The target is a bacterial toxin, or possibly one domain of it.

Target sequence: MSEKSLIFTDYLKYRAQLRGFDLDLIEKIIRYSPERYIDSESYRFVVIGDHANKLVMIPYEETENTITPVTIHATTRQQIKFRLTTGRLSHE

Starting minibinder: SDEREAERLARRVAEELARNRRDRAGRERVLDELAAILFRERRSARSWRAYRSFRLAILSPDGGDFSLEEAFDFMLHFIFPVPRRQ

Modelled complex:
């Protein structure tokens, strides 16, 4: 069983560099974080993780062979709770 | 010049996206218009690749949280790069 390939897009790399996010930490969050949801608006998978001292939310797309993080956002536990209670995020 | 036109276009699109920070359908409409421009100008595969990655992010959850500067700079340098003069 082989791991899926991670594809870093032009905009994701640009945003990560601009905002100080490390692509290696983004990869670790995407591959290993247990906290995952589905966004009810776009139907994309969303993973939550700690990027150093910041909680981040990473929407991503997934195929049989690839994972493509779309962007990255700083977030808070309060924001995640609100989105779960309103149904904007749902459990997998 | 082509450089000034690219700057005006990137600024206009960035401002339109910012006016639609809370309106995903509005941001999608702006991005559809941008795609029409790329098609009309016969932009390269590299410009289209950059556009697609930008579109995915802007239409994602919290896709309105870009700064005006970052949207403008990305479009200007990755979507509408001006060729270096020889």
């Amino acid at each position: 069983m082989s791991e899926k390939s991670l594809i870093f897009t032009d905009y994701l790399k640009y945003r990560a560099q601009l905002r100080g996010f490390d692509l290696d930490l983004i990869e670790k969050i995407i591959r290993y974080s247990p906290e995952r949801y589905i966004d009810s608006e776009s139907y994309r998978f969303v993973v939550i993780g700690d990027h150093a001292n910041k909680l981040v939310m990473i929407p991503y797309e997934e195929t049989e062979n690839t994972i493509t993080p779309v962007t990255i956002h700083a977030t808070t536990r309060q924001q995640i709770k609100f989105r779960l209670t309103t149904g904007r995020l749902s459990h997998e | 010049s082509d450089e000034r036109e690219a700057e005006r276009l990137a600024r206009r699109v960035a401002e339109e996206l910012a006016r639609n920070r809370r309106d995903r359908a509005g941001r999608e409409r702006v991005l559809d218009e941008l795609a029409a421009i790329l098609f009309r100008e016969r932009r390269s595969a590299r410009s289209w690749r950059a556009y697609r990655s930008f579109r995915l992010a802007i239409l994602s959850p919290d896709g309105g949280d870009f700064s005006l500067e970052e949207a403008f700079d990305f479009m200007l340098h990755f979507i509408f790069p001006v060729p270096r003069r020889q």

All structures and outcomes here are computed predictions; none comes from an experiment.

## Variant 1: position 70

Swapping the binder's E to W at position 70 is predicted to weaken binding greatly. In helix 4, E70 forms salt bridges with target R15 and R19, rests against Y14 and L18, and makes a backbone hydrogen bond to Y14. With tryptophan, the binder cannot be placed reliably, plausibly because a bulky neutral ring cannot pair with the arginines as a carboxylate does.

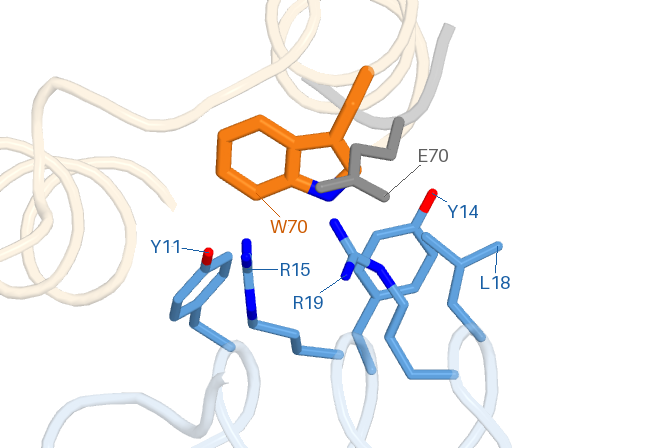
E to W at position 70, with the old side chain gray, the new one orange, and target Y11, Y14, R15, L18 and R19 blue. The close-ups each come from a single predicted structure, whose polar contacts are dashed; the text goes by what most predictions agree on, which may be fewer bonds.

## Variant 2: position 66

F to Y at position 66 comes out behind in the prediction. Either ring at this loop position only grazes target Y11, R15 and R19. However, binder P61 and D65 lose their hydrogen bonds to target H73, so the added hydroxyl may unsettle the surrounding loop.

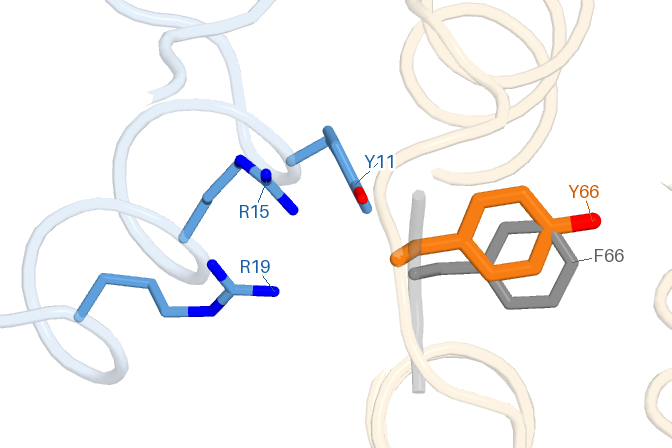
F to Y at position 66, near target Y11, R15 and R19.

## Variant 3: positions 56 and 62

Together, L to Y at position 56 and D to E at position 62 are predicted to weaken binding. Binder Y56, in helix 3, still meets target V70, while E62 in the loop still lies against target H73 and pairs with R83. Binder P61 loses its backbone hydrogen bond to target H73. The larger side chains may fit less well, but neither can be blamed alone.

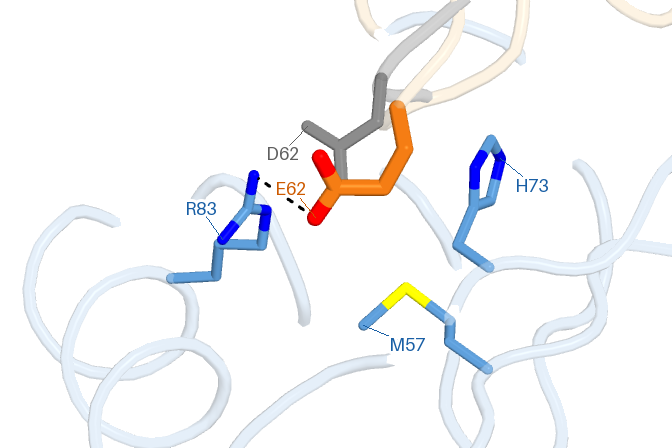
D to E at position 62, with target M57, H73 and R83.

## Variant 4: positions 70 and 74

With E to Q at position 70 and F to I at position 74, the design is predicted to bind far more weakly. No dependable complex emerges. Glutamine removes the charge facing target R15 and R19, and isoleucine removes a ring seated against target D10, Y11 and Y14. Either loss could matter.

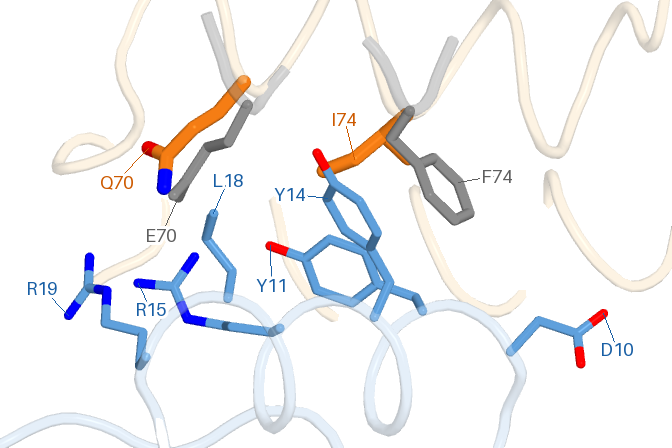
E to Q at position 70 and F to I at position 74, with target Y11, Y14, R15 and R19.

## Variant 5: position 70

E to N at position 70 falls far behind in the prediction. Again the binding arrangement is uncertain. Asparagine is polar, but shorter than glutamate and uncharged. Since small and large replacements both fare badly, losing the salt bridges to target R15 and R19 is a likelier cause than crowding.

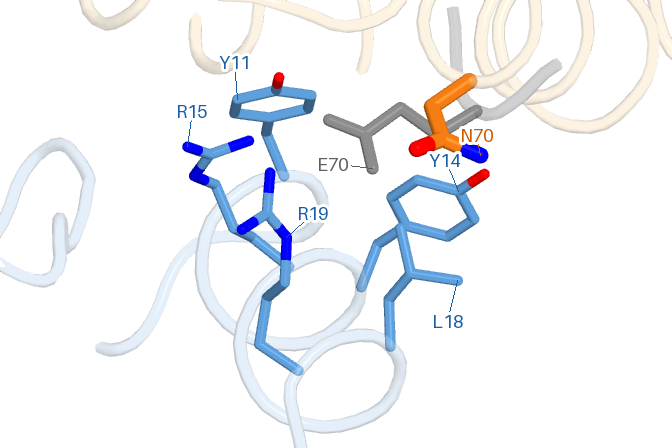
E to N at position 70, beside target Y14, R15, L18 and R19.

## Variant 6: position 62

D to N at position 62 is predicted to strengthen binding, making this the incumbent. The salt bridge to target R83 becomes a hydrogen bond. The residue stays against target H73, adds a backbone hydrogen bond to it, and now reaches target M57. A neutral amide may suit this partly nonpolar site better than a carboxylate, which is costly to take out of water.

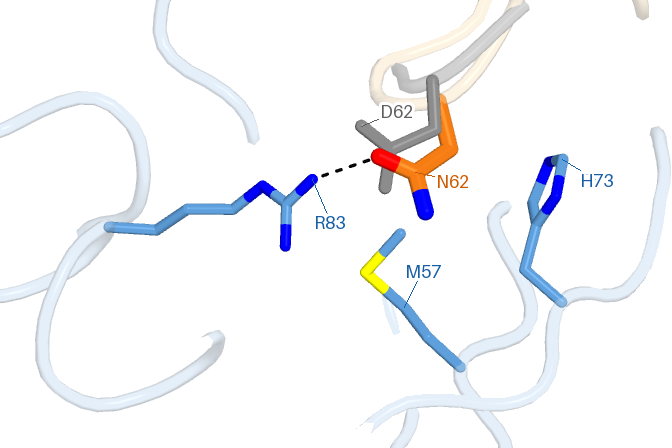
D to N at position 62, among target M57, H73 and R83.

## Variant 7: positions 28 and 56

The pairing of E to R at position 28 with L to A at position 56 comes out ahead in the prediction, and both swaps carry forward. Position 28, in helix 2, makes no lasting target contact either way, and alanine still reaches target V70. Binder R24 gains a salt bridge to target E41 but also nears the positive target R88, which gains a backbone hydrogen bond with binder L59. The binder may seat differently, though the credit cannot be divided.

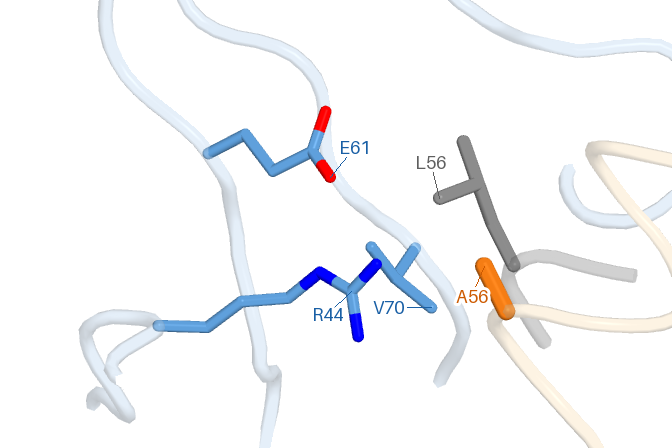
L to A at position 56, with target R44, E61 and V70.

## Variant 8: positions 62 and 73

Combining N to T at position 62 with D to V at position 73 gives weaker predicted binding. Threonine stays against target M57 and H73 but lacks asparagine's hydrogen bonds to H73 and R83. Valine, in helix 4, leans on target Y14, which aspartate only brushes. Lost hydrogen bonds may outweigh that packing, although neither swap is tested alone.

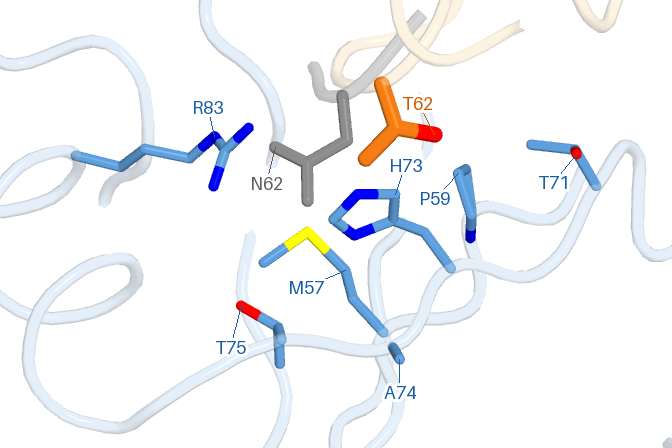
N to T at position 62, near target M57, H73 and R83.

## Variant 9: position 65

The variant with D to Y at position 65 is predicted to bind more weakly. In the binder's loop, D65 has a salt bridge and backbone hydrogen bond to target R15, plus a hydrogen bond to target H73. Tyrosine scarcely reaches either, suggesting that this basic patch prefers a compact acid.

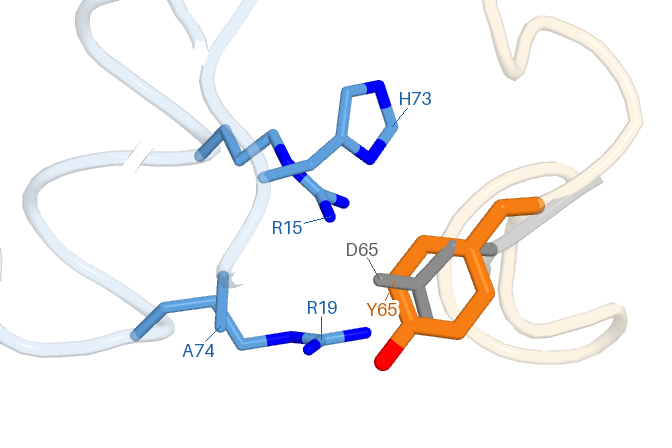
D to Y at position 65, with target R15, R19 and H73.

## Variant 10: position 24

R to Y at position 24 is predicted to tighten binding and joins the incumbent. In helix 2, arginine pairs with target E41 but sits close to target R88. Tyrosine gives up the salt bridge and lies against both, while binder P61 gains a backbone hydrogen bond to target R83 and contact with L89. Replacing repulsion with packing probably repays the lost charge pair.

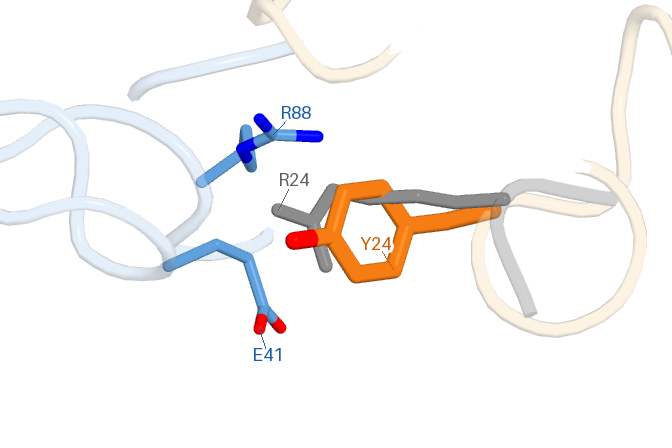
R to Y at position 24, beside target E41 and R88.

## Variant 11: position 49

R to K at position 49 leaves predicted binding about level, so the incumbent stays. From helix 3, arginine forms a salt bridge with target D10, whereas lysine hardly reaches it. That bridge may contribute little, or new contact between binder F78 and target D10 may compensate.

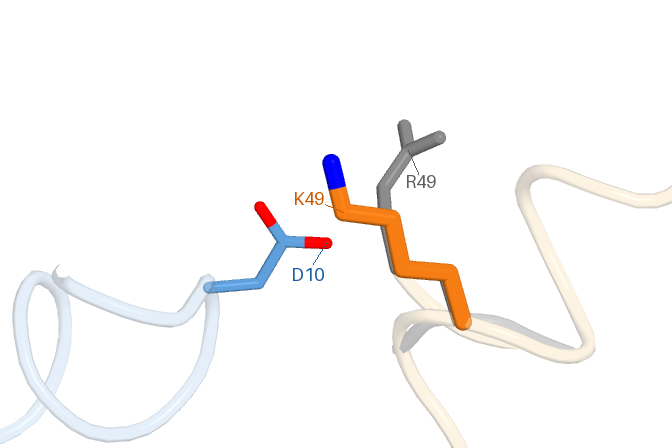
R to K at position 49, with target D10.

## Variant 12: positions 59 and 65

L to H at position 59 plus D to Q at position 65 is predicted to weaken binding sharply. In the incumbent, L59 makes a backbone hydrogen bond to target R88, and D65 pairs with target R15. The variant has no trustworthy placement. Losing the acid is a plausible cause, as in variant 9, but histidine may contribute too.

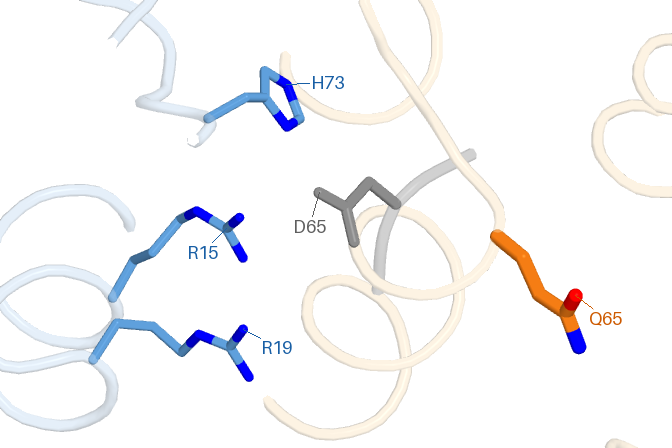
D to Q at position 65, near target R15, R19 and H73.

## Variant 13: position 54

Changing F to Y at position 54 puts the design behind in the prediction. Both rings sit against target Y11, but elsewhere in helix 3, binder R49 loses its salt bridge to target D10, and binder S53 its hydrogen bond to target Y11's backbone. Accommodating the hydroxyl may nudge the helix.

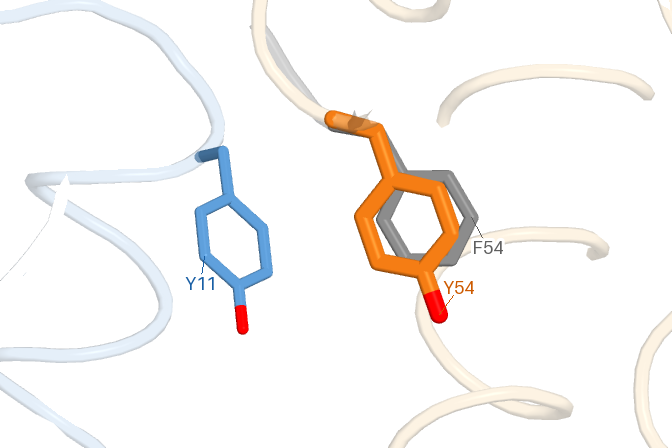
F to Y at position 54, beside target Y11.

## Variant 14: position 61

P to D at position 61 is predicted to weaken binding. The loop proline nestles against target D39, R88 and L89, with a backbone hydrogen bond to R83. Aspartate makes only a backbone hydrogen bond to target R88, and the binder shifts. A looser loop or repulsion from target D39 could be responsible.

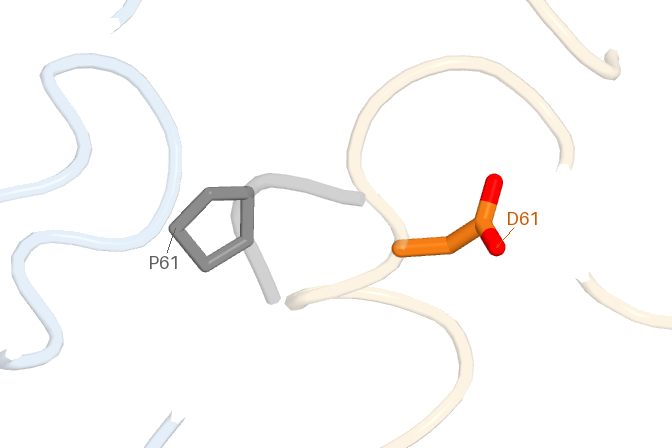
P to D at position 61, with the old binder overlaid on the new pose and no target residue close enough to draw.

## Variant 15: positions 53 and 61

A design carrying S to R at position 53 and P to H at position 61 comes out far behind in the prediction. It yields no convincing complex. In the incumbent, the small S53 touches target T9 and hydrogen-bonds to target Y11's backbone. Arginine may crowd that spot while losing proline loosens the loop, but these effects cannot be separated.

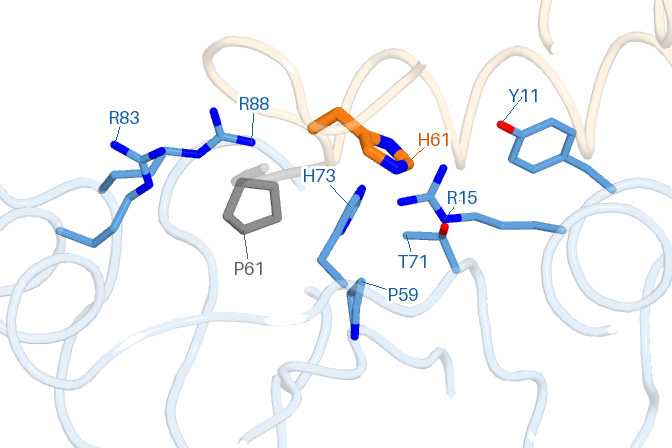
P to H at position 61, overlaid on the earlier design's pose, with target P59, H73, R83 and R88.

## Variant 16: position 60

With S to F at position 60, the binder is predicted to bind much more weakly. The loop serine touches target P59, while phenylalanine also reaches target D39, V46, M57 and H73. Meanwhile, binder Y24 and L59 let go of target R88, and binder A57 of target T71. The ring may displace its neighbors, though the contacts don't explain so large a drop.

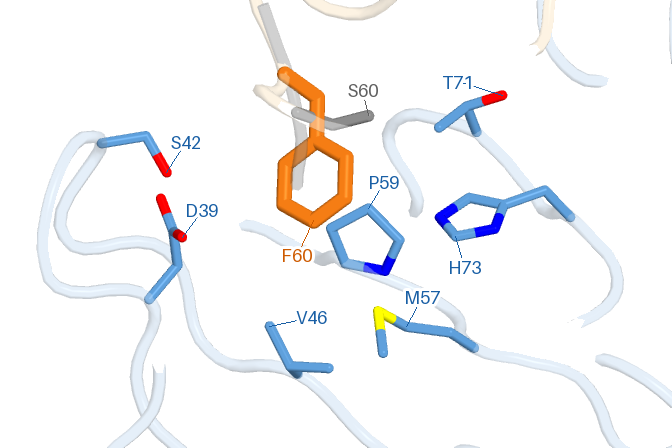
S to F at position 60, among target D39, V46, M57, P59 and H73.

## Variant 17: position 61

P to W at position 61 trails the incumbent in the prediction. Despite its size, tryptophan merely skims target R88 and loses proline's contacts with D39, R83 and L89. Binder L59 and N62 also lose their backbone hydrogen bonds to the target, consistent with proline shaping the loop.

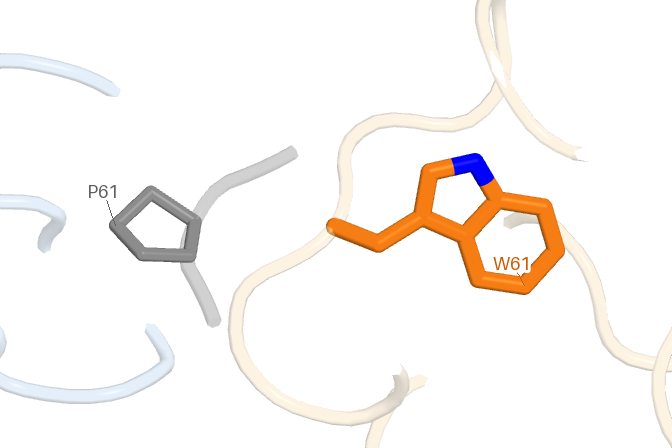
P to W at position 61, with the old binder overlaid on the new pose and no target residue within drawing range.

## Variant 18: position 46

R to D at position 46 makes no appreciable difference to predicted binding and is not kept. Either side chain on helix 3 has only glancing contact with target D10, probably too little for the charge reversal to matter.

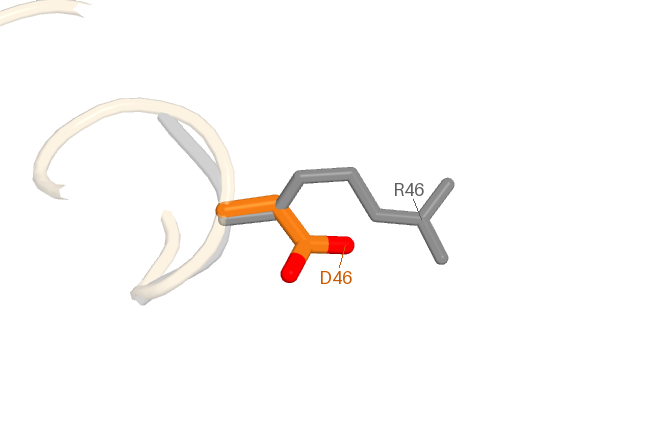
R to D at position 46, with no target residue near enough to show.

## Variant 19: position 61

After swapping P to F at position 61, predicted binding is weaker. Phenylalanine retains proline's packing partners, also presses against target M57 and R83, and makes its backbone hydrogen bond to H73 instead of R83. Yet binder Y24 and L59 lose their contacts with target R88, as they do with aspartate or tryptophan here. Proline's shape seems to matter more than added surface.

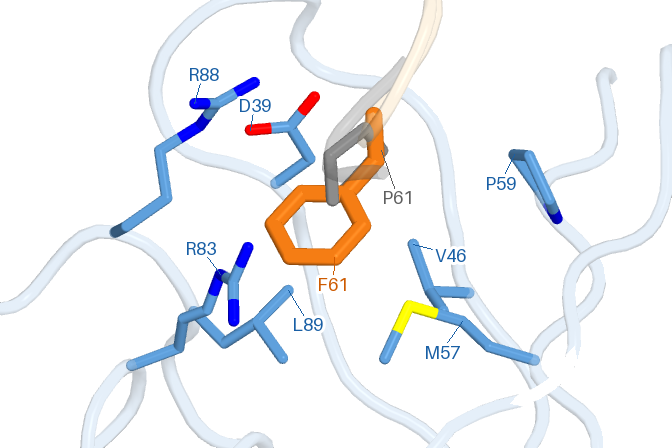
P to F at position 61, with target D39, M57, R83, R88 and L89.

## The resulting design

The best design overall is variant 10, predicted to bind far more tightly than the start. It carries R to Y at position 24, E to R at position 28, L to A at position 56 and D to N at position 62.

Final sequence: SDEREAERLARRVAEELARNRRDYAGRRRVLDELAAILFRERRSARSWRAYRSFRAAILSPNGGDFSLEEAFDFMLHFIFPVPRRQ

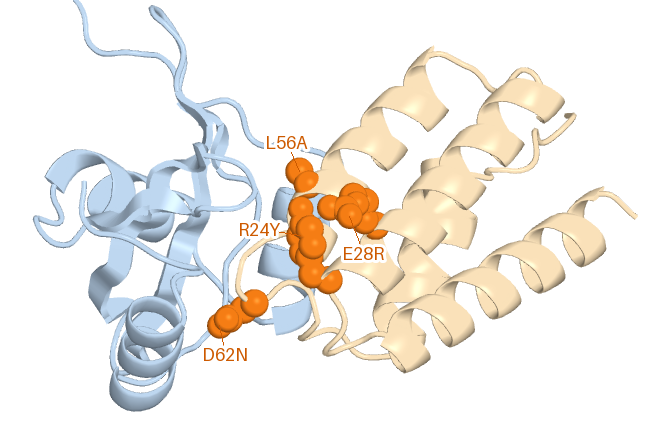
The whole final complex, with the target pale blue, the binder pale orange and side chains that differ from the start as orange spheres.

## What the target wants

The predictions favor acids facing the target's basic helix: binder E70 for target R15 and R19, and binder D65 for R15. Alongside them, binder F54, F74 and F78 supply aromatic packing around target Y11 and Y14, while small S53, A56 and A57 line helix 3's contact face.

Near target H73, R83 and R88, the predictions favor neutral binder residues: a small serine at 60, proline at 61, a hydrogen-bonding asparagine at 62 and tyrosine at 24. Positions 46 and 49 tolerate the swaps tried.

They argue against removing the acids at 65 and 70, replacing P61, adding bulk at 60, adding hydroxyls to F54 or F66, and placing positive charge beside target R88. Extra packing appears not to pay when it costs the loop its existing hydrogen bonds.